Engineer: Which surface of bacterial holo-[acyl-carrier-protein] synthase does this 88-residue minibinder cover?

The target is: MAELPVLPEFPAWIGTHLNSPASQLKVGMDLVQISRIQASLTKFGDRFTQRIFTEHELAYAVSSPVLRAERLAARFAAKEATMKALGLTDKGVAWRDMEVFRMPDGRCELRLHGVAAAHAQDCGVAQTALTLSHDGDYAAAIVAAVVSMPLAEKATASI

The starting binder is: QFNDEFVEAIYGDEELRKKGEEAARRLILSFRKVIEESPRVASYEIEGDSVRIILKNGAEIDISIDGLEFNEPAVRLFRKALEFLLRR

Predicted complex (target, then binder):
């Protein structure tokens, strides 16, 4: 397929958020070569997959041997996009703390765990959106995070 | 650590890194055009692989990208994402 799927629109809540004064949206984007993911699978095996991906992500990827590398590449790109959107580099976040969760209807959403979840909450992240696509030897991810409550306001709102 | 051996195996090729930096420059130029044509934008700042956009209503969009992974289809995808953000 010569064309990546168009990201036709972000969810409506993003548009509503951007209509409010002082709102903030953080966006991260990443692109990963599928063939590099395949090479890493071959070279490192379980060391690579068990460190980077959750059991849920691996189960989905391996359910199709033909699509395994593509599915893992998209999840890897999503984790990289998440780190960029939320500023997680050097925060001690584990790869598996940034999970692509595939819903029963096939939609994917971002779920944060552990240190990633704590950092997102401290930064006031209220909601996230995730989109994945692929074209040829590339997988792409875009992560958007809505920030609705600055950290300073959280500190004063405690009861 | 995100500077681990797996990241280096996936992204560490110097020749691919240089191509990614060139593609990132093209993406940033494409972003600049979309931003400057939007009536919603008050100001913007581009620094390295980051773009910060301030809308006239005071809302803020912060975008972070990595240049190694860009190609023409990806540039079009990311530009369209920005166009949708700024049309609303």
């Amino acid at each position: 397929m010569a064309e990546l799927p168009v990201l036709p629109e972000f969810p409506a809540w993003i548009g509503t958020h951007l209509n409010s004064p002082a709102s903030q949206l953080k966006v991260g984007m990443d692109l990963v070569q599928i063939s590099r993911i395949q090479a890493s699978l071959t070279k490192f095996g379980d060391r690579f997959t068990q460190r980077i991906f959750t059991e849920h992500e691996l189960a989905y990827a391996v359910s199709s041997p033909v699509l395994r590398a593509e599915r893992l590449a998209a999840r890897f790109a999503a984790k990289e996009a998440t780190m960029k959107a939320l500023g997680l580099t050097d925060k001690g976040v584990a790869w598996r703390d940034m999970e692509v969760f595939r819903m029963p209807d096939g939609r994917c959403e971002l779920r944060l765990h552990g240190v990633a979840a704590a950092h997102a909450q401290d930064c006031g992240v209220a909601q996230t959106a995730l989109t994945l696509s692929h074209d040829g030897d590339y997988a792409a991810a875009i992560v958007a995070a809505v920030v609705s409550m600055p950290l300073a306001e959280k500190a004063t709102a405690s009861i | 650590q995100f500077n681990d051996e797996f990241v280096e195996a996936i992204y560490g090729d110097e020749e691919l890194r240089k191509k990614g930096e060139e593609a990132a420059r093209r993406l940033i130029l494409s972003f600049r055009k979309v931003i400057e044509e939007s009536p919603r934008v008050a100001s913007y700042e581009i620094e390295g692989d980051s773009v910060r956009i301030i809308l006239k209503n005071g809302a803020e969009i912060d975008i972070s990208i990595d240049g190694l992974e860009f190609n023409e289809p990806a540039v079009r995808l990311f530009r369209k994402a920005l166009e949708f953000l700024l049309r609303r």

Analyst: It covers an exposed strand and the patches on either side. Binder strand 3 pairs with the target backbone from S23 to M29. Helix 1 lies against target F44, F48, F76 and W95, while helix 3 meets target F10, L31 and I142. All structures and binding effects here are computed predictions, not measurements.

Engineer: Call the best design so far the parent. In the first step, would I10L/D62N outcompete it?

Analyst: Plausibly not; they are predicted to be evenly matched. In helix 1, leucine keeps target I37 and F76 and trades F48 for R36. Binder N62 loses the salt bridge to target K26 but retains the backbone pairing, which suggests that the charge is dispensable. The parent stays.

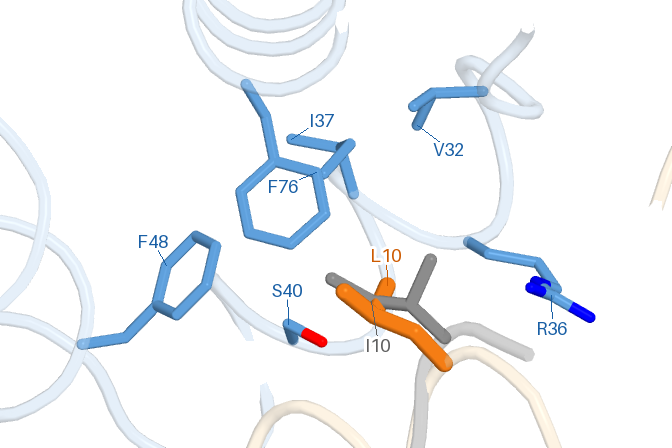
I10L near target I37, F48 and F76, with the old side chain gray, the new one orange and target residues blue. These views use one predicted model apiece and draw its polar contacts as dashes; the text follows the consensus of the predictions, so the two can differ.

Engineer: Would you expect F2R/E69A to loosen the binder's hold?

Analyst: No, the predicted hold tightens, and this becomes the parent. Both loop positions lose steady contact, position 2 with target M83 and W95, position 69 with target L31. Meanwhile binder P73 gains target Y138, and binder L77 gains target M29. Helix 3 may sit better, but the local losses don't explain the gain.

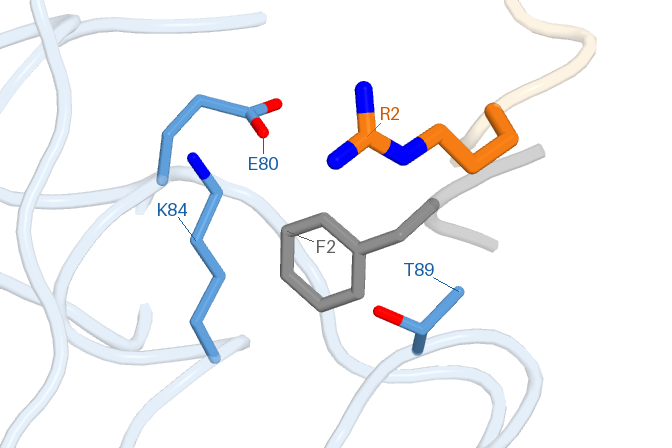
F2R near target E80, K84 and T89, with the old binder laid onto the new pose.

Engineer: Does A9W/I61V sacrifice binding strength?

Analyst: No, predicted strength is preserved, and the parent stays. The helix 1 tryptophan adds target A39, S40 and K43, while the strand valine still meets target L18. Covering more surface brings no evident advantage here.

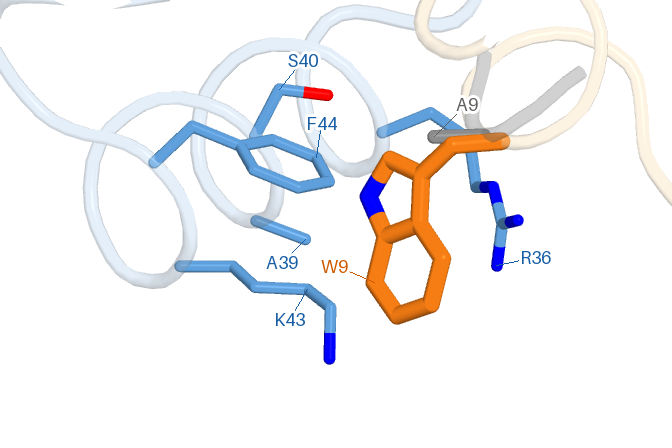
A9W beside target R36, A39, S40, K43 and F44.

Engineer: Summarise the binding consequence of A59G/N71H.

Analyst: Reduced binding is predicted, so neither is kept. Binder A59 rests against target S23, which glycine only grazes. Histidine makes firmer contact with target Y138, but binder P73 loses that ring. Glycine's flexibility may unsettle strand 3, though either change could be responsible.

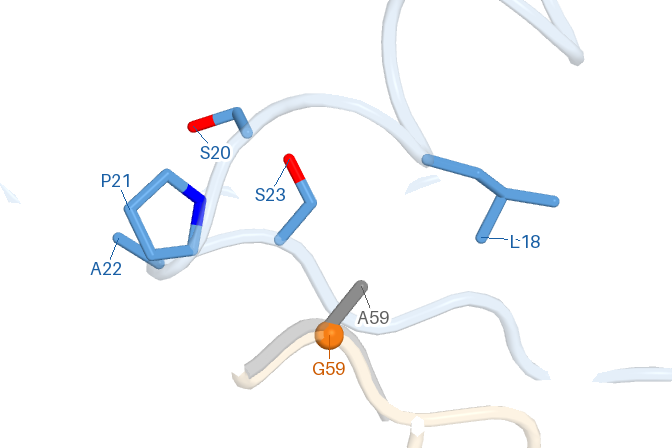
A59G beside target S20, P21 and S23.

Engineer: Say V7M/L85M goes into the binder. Gain, loss, or no real change?

Analyst: A predicted loss. Binder M7 adds target F76 to its W95 contact, and binder M85 settles against target F10, L25 and V27. However, binder F6 loses target I52, and binder Y11 loses packing against target D30 and E80. The longer side chains may gain their contacts at the expense of helix 1's fit.

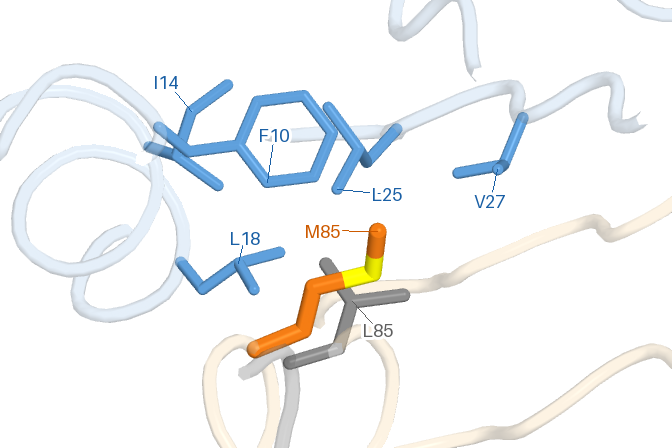
L85M among target F10, I14, L18, L25 and V27.

Engineer: Would V7A/L68I outcompete the parent?

Analyst: No, it is predicted to lose. Alanine still reaches target W95, but the loop isoleucine only brushes target D30 and L31, where leucine lies against both and M29. Branching close to the backbone may suit this loop poorly, although the smaller alanine could also contribute.

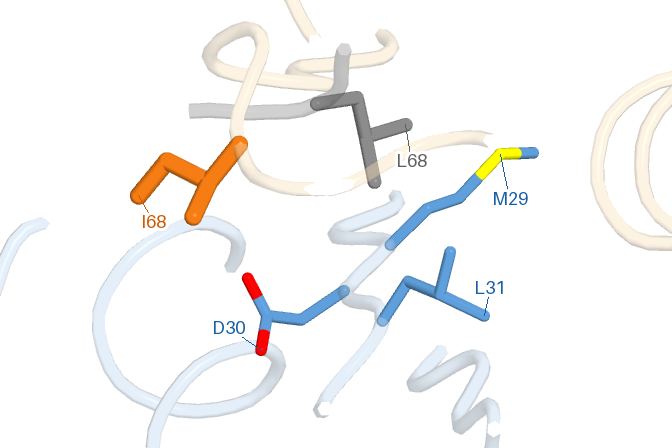
L68I beside target M29, D30 and L31.

Engineer: Would you expect F84L/R87W to loosen the hold?

Analyst: Yes, the modelled hold loosens. Binder F84 in helix 3 covers target F10 and I14, whereas leucine merely skims target P8. Position 87 makes no lasting contact with either side chain, so losing the aromatic ring from that hydrophobic patch is the likelier cause.

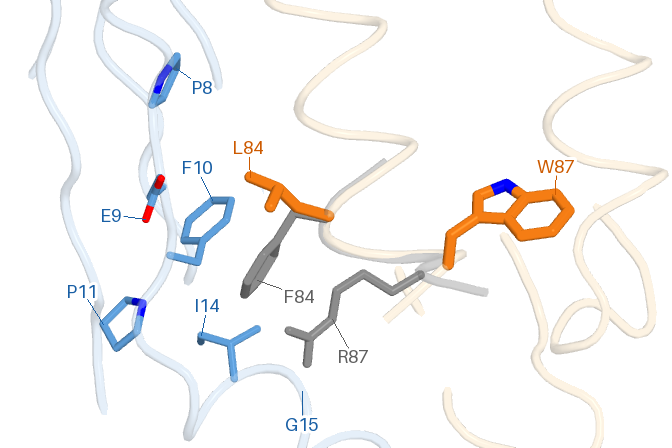
F84L/R87W with target P8, F10 and I14.

Engineer: Does A59G/I65M sacrifice binding strength?

Analyst: Yes, a large loss is predicted. Both changes lie in strand 3: glycine again slackens contact with target S23, and methionine gives up isoleucine's close fit against target M29. Isoleucine favors strand geometry and glycine is very flexible, so the pair may weaken the strand at both ends.

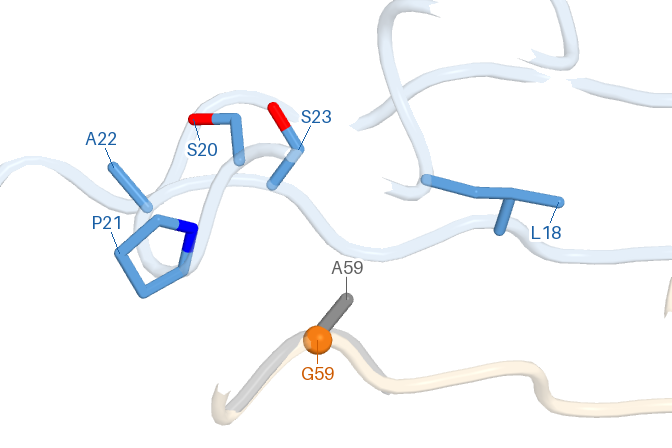
A59G near target L18 and the S20 to S23 loop.

Engineer: Summarise the consequence of R40L/L55F/N57K.

Analyst: Greatly reduced binding is predicted. Binder loop residues R40 and N57 hydrogen-bond to target L18 and N19, largely through the target's backbone. Those bonds vanish, leaving the lysine simply resting against N19. The strand 2 phenylalanine gains contact with target L18, but this step cannot separate its bulk from the polar losses.

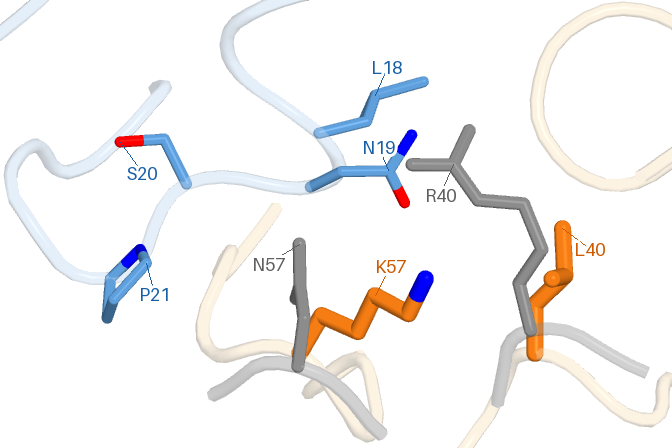
N57K/R40L near target L18, N19, S20 and P21.

Engineer: Say the binder takes I65V/G67I. Gain, loss, or no real change?

Analyst: A loss, by prediction. Valine still meets target M29, while the loop isoleucine finds no stable partner in place of glycine's glancing contact with target K84. Binder A59 and P73 also lose their packing, but other contacts form, so the cause is unclear.

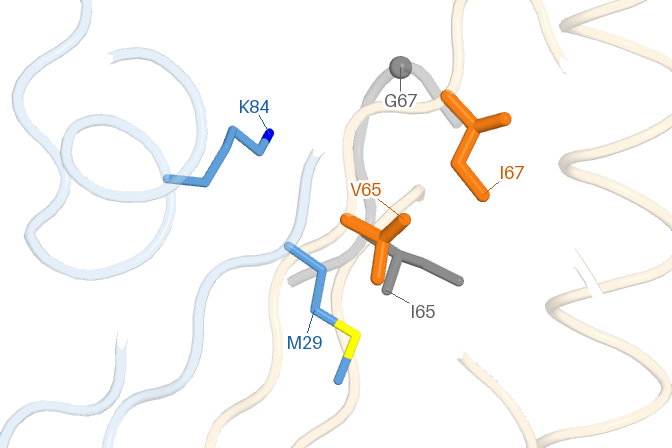
I65V/G67I with target M29 and K84.

Engineer: Would Q1H/D66S/A69E outcompete the parent?

Analyst: Yes, it is predicted to, and it becomes the new parent. Binder D66 touches only target K84, whereas serine extends the backbone pairing to target M29 and L31 and hydrogen-bonds to D30. Removing a negative charge near that aspartate may help. Positions 1 and 69 also go from idle to engaged: histidine meets target M83 and V93, and the restored glutamate hydrogen-bonds to target Y138. No single change can take the credit.

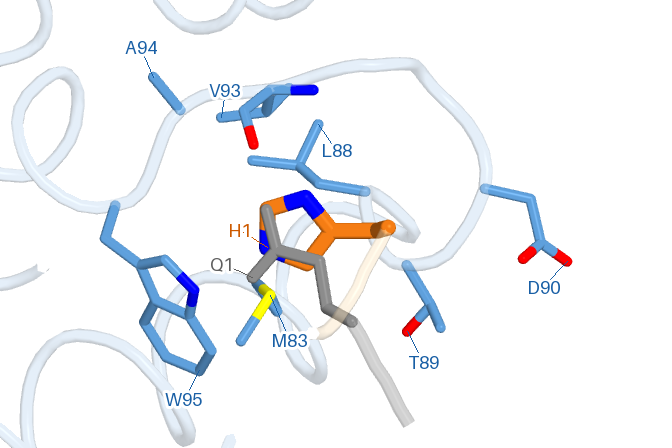
Q1H near target M83, V93 and W95.

Engineer: Would you expect I65F/E69Y/A74W to loosen the hold?

Analyst: Yes, it is expected to loosen. In helix 3, tryptophan reaches beyond target L31 to residues including S133, D135 and A140, and phenylalanine keeps target M29. But tyrosine loses the hydrogen bond to target Y138, and binder H1 loses its contacts. So much added bulk may shift the binder's seating.

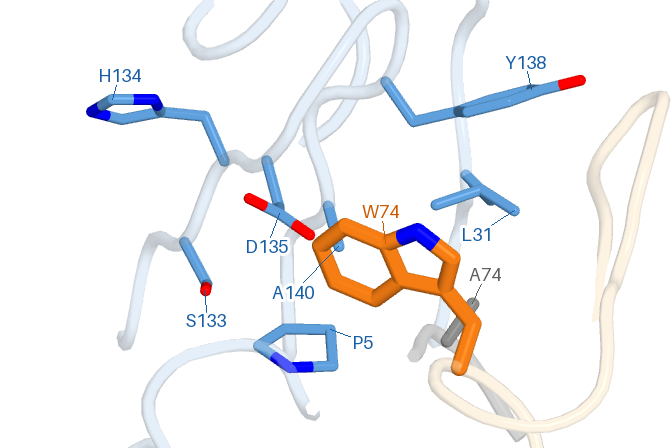
A74W among target P5, L31, S133, D135, Y138 and A140.

Engineer: Does G67I/A81L sacrifice binding strength?

Analyst: No, predicted strength improves, and both are carried forward. In helix 3, alanine reaches only target F10, while leucine also reaches V27 and I142, plausibly filling a hydrophobic gap. Binder I67 sits against target L31, which glycine only grazes. G67I also appears in the losing pair with I65V, so any benefit from it may depend on its surroundings.

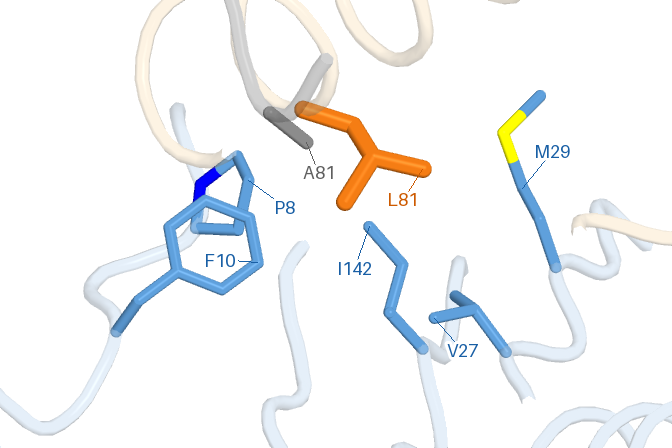
A81L among target F10, V27, M29 and I142.

Engineer: Summarise the consequence of E5V/F6W/Y11F.

Analyst: Predicted binding is unaltered, so the parent stays. Valine trades a salt bridge with target R47 for contact with F44. Tryptophan occupies the same site as binder F6, and phenylalanine keeps target F76 and E80 while losing the hydrogen bond to D30. Helix 1 seems to rely more on aromatic packing than on those polar links.

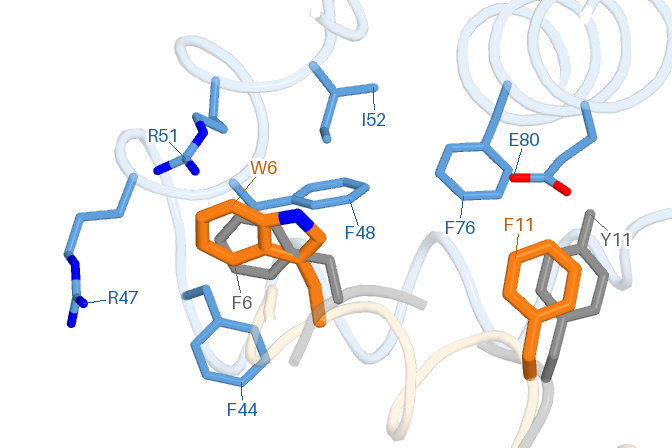
F6W/Y11F with target F44, R47, F48, F76 and E80.

Engineer: Say N57L/S64E goes in. Gain, loss, or no real change?

Analyst: No real change is predicted. Leucine loses the hydrogen bonds to target L18 and N19 but still touches N19. Glutamate keeps serine's backbone pairing with target V27 and M29 and its contact with K84. The bonds from binder N57 therefore look dispensable here.

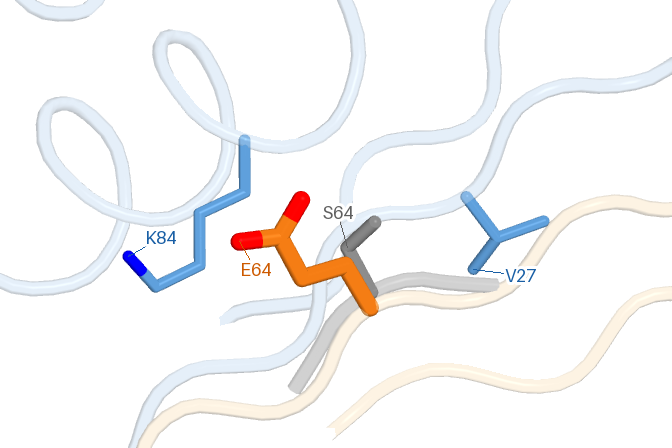
S64E beside target V27 and K84.

Engineer: Would R40F/S64F/I67V outcompete the parent?

Analyst: Plausibly not; the predictions are about level. Binder F40 loses arginine's bonds to target L18 and N19, binder F64 keeps the strand pairing, and valine only brushes target L31. Since binder R40 and N57 each seem replaceable, the large R40L/L55F/N57K loss may reflect removing both, the particular replacements, or L55F.

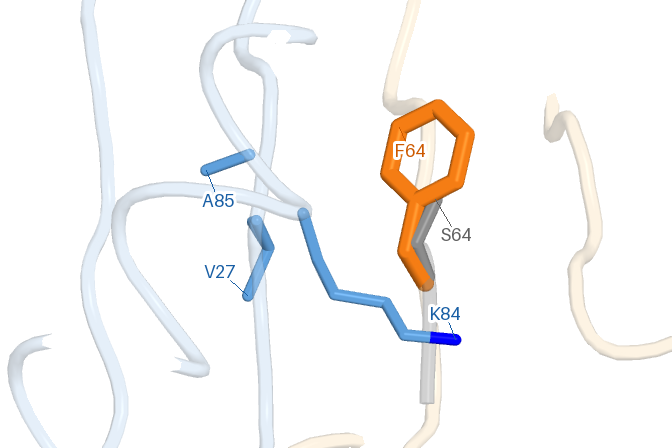
S64F beside target V27, K84 and A85.

Engineer: Would you expect I10Y/S64T to loosen the hold?

Analyst: No, the computed hold is unchanged. Tyrosine keeps target I37 and F76, loses F48 and adds a hydrogen bond to the Q33 backbone. Binder Y11 switches its hydrogen bond from target D30 to E80, and threonine preserves the strand pairing. The gains and losses may cancel.

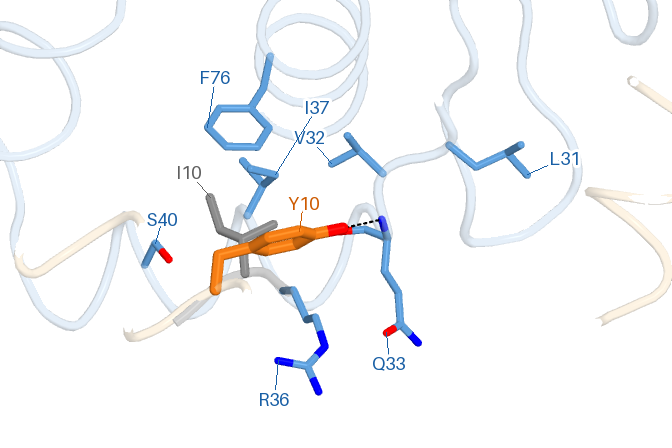
I10Y among target V32, Q33, R36, I37 and F76.

Engineer: Does V7R/E60V/S66E sacrifice binding strength?

Analyst: No, modelled strength is preserved, and the parent stays. Arginine keeps target W95 and adds a salt bridge to E80. Both strand positions retain their backbone bonds, although binder E66 loses serine's hydrogen bond and brings its negative charge near target D30 and E80. The new bridge may offset that repulsion. The extended pairing evidently doesn't require serine.

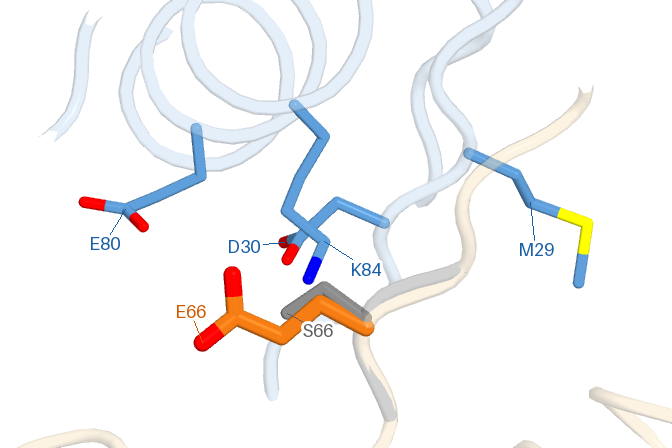
S66E near target M29, D30, E80 and K84.

Engineer: Which design is best overall?

Analyst: The one carrying Q1H/F2R/D66S/G67I/A81L, with position 69 back at glutamate. It is predicted to bind far better than the start, and its interface is modelled with confidence.

Its sequence is: HRNDEFVEAIYGDEELRKKGEEAARRLILSFRKVIEESPRVASYEIEGDSVRIILKNGAEIDISISILEFNEPAVRLFRKLLEFLLRR

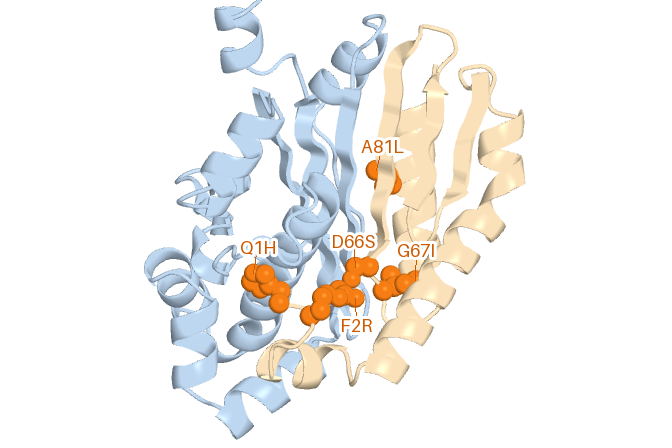
The whole final complex, with the target pale blue, the binder pale orange and side chains that differ from the start as orange spheres.

Engineer: What does this target want from a binder?

Analyst: The predictions favor a strand, binder positions 60 to 66, paired along target S23 to L31. Positions 60, 62 and 64 bond through their backbone and tolerate other side chains. Serine at 66 suits target D30, while glutamate there is tolerated alongside V7R/E60V.

On either side, they favor hydrophobic packing. Helix 1 does well with aromatics at 6 and 11 and a sizeable hydrophobic or aromatic residue at 10, over target F44, F48 and F76. Helix 3 does well with L77, L81 and F84 over target F10, I14, V27 and I142. Keeping a hydrogen-bonding residue at binder 40 or 57 looks prudent.

They disfavor variants that put glycine at 59, replace I65, shrink V7 or F84, or carry L68I or V7M/L85M, though each of those changes comes with others. Extra contact alone is no guide: tryptophan at 9 or 74 covers more of the target, yet neither variant is predicted to bind better.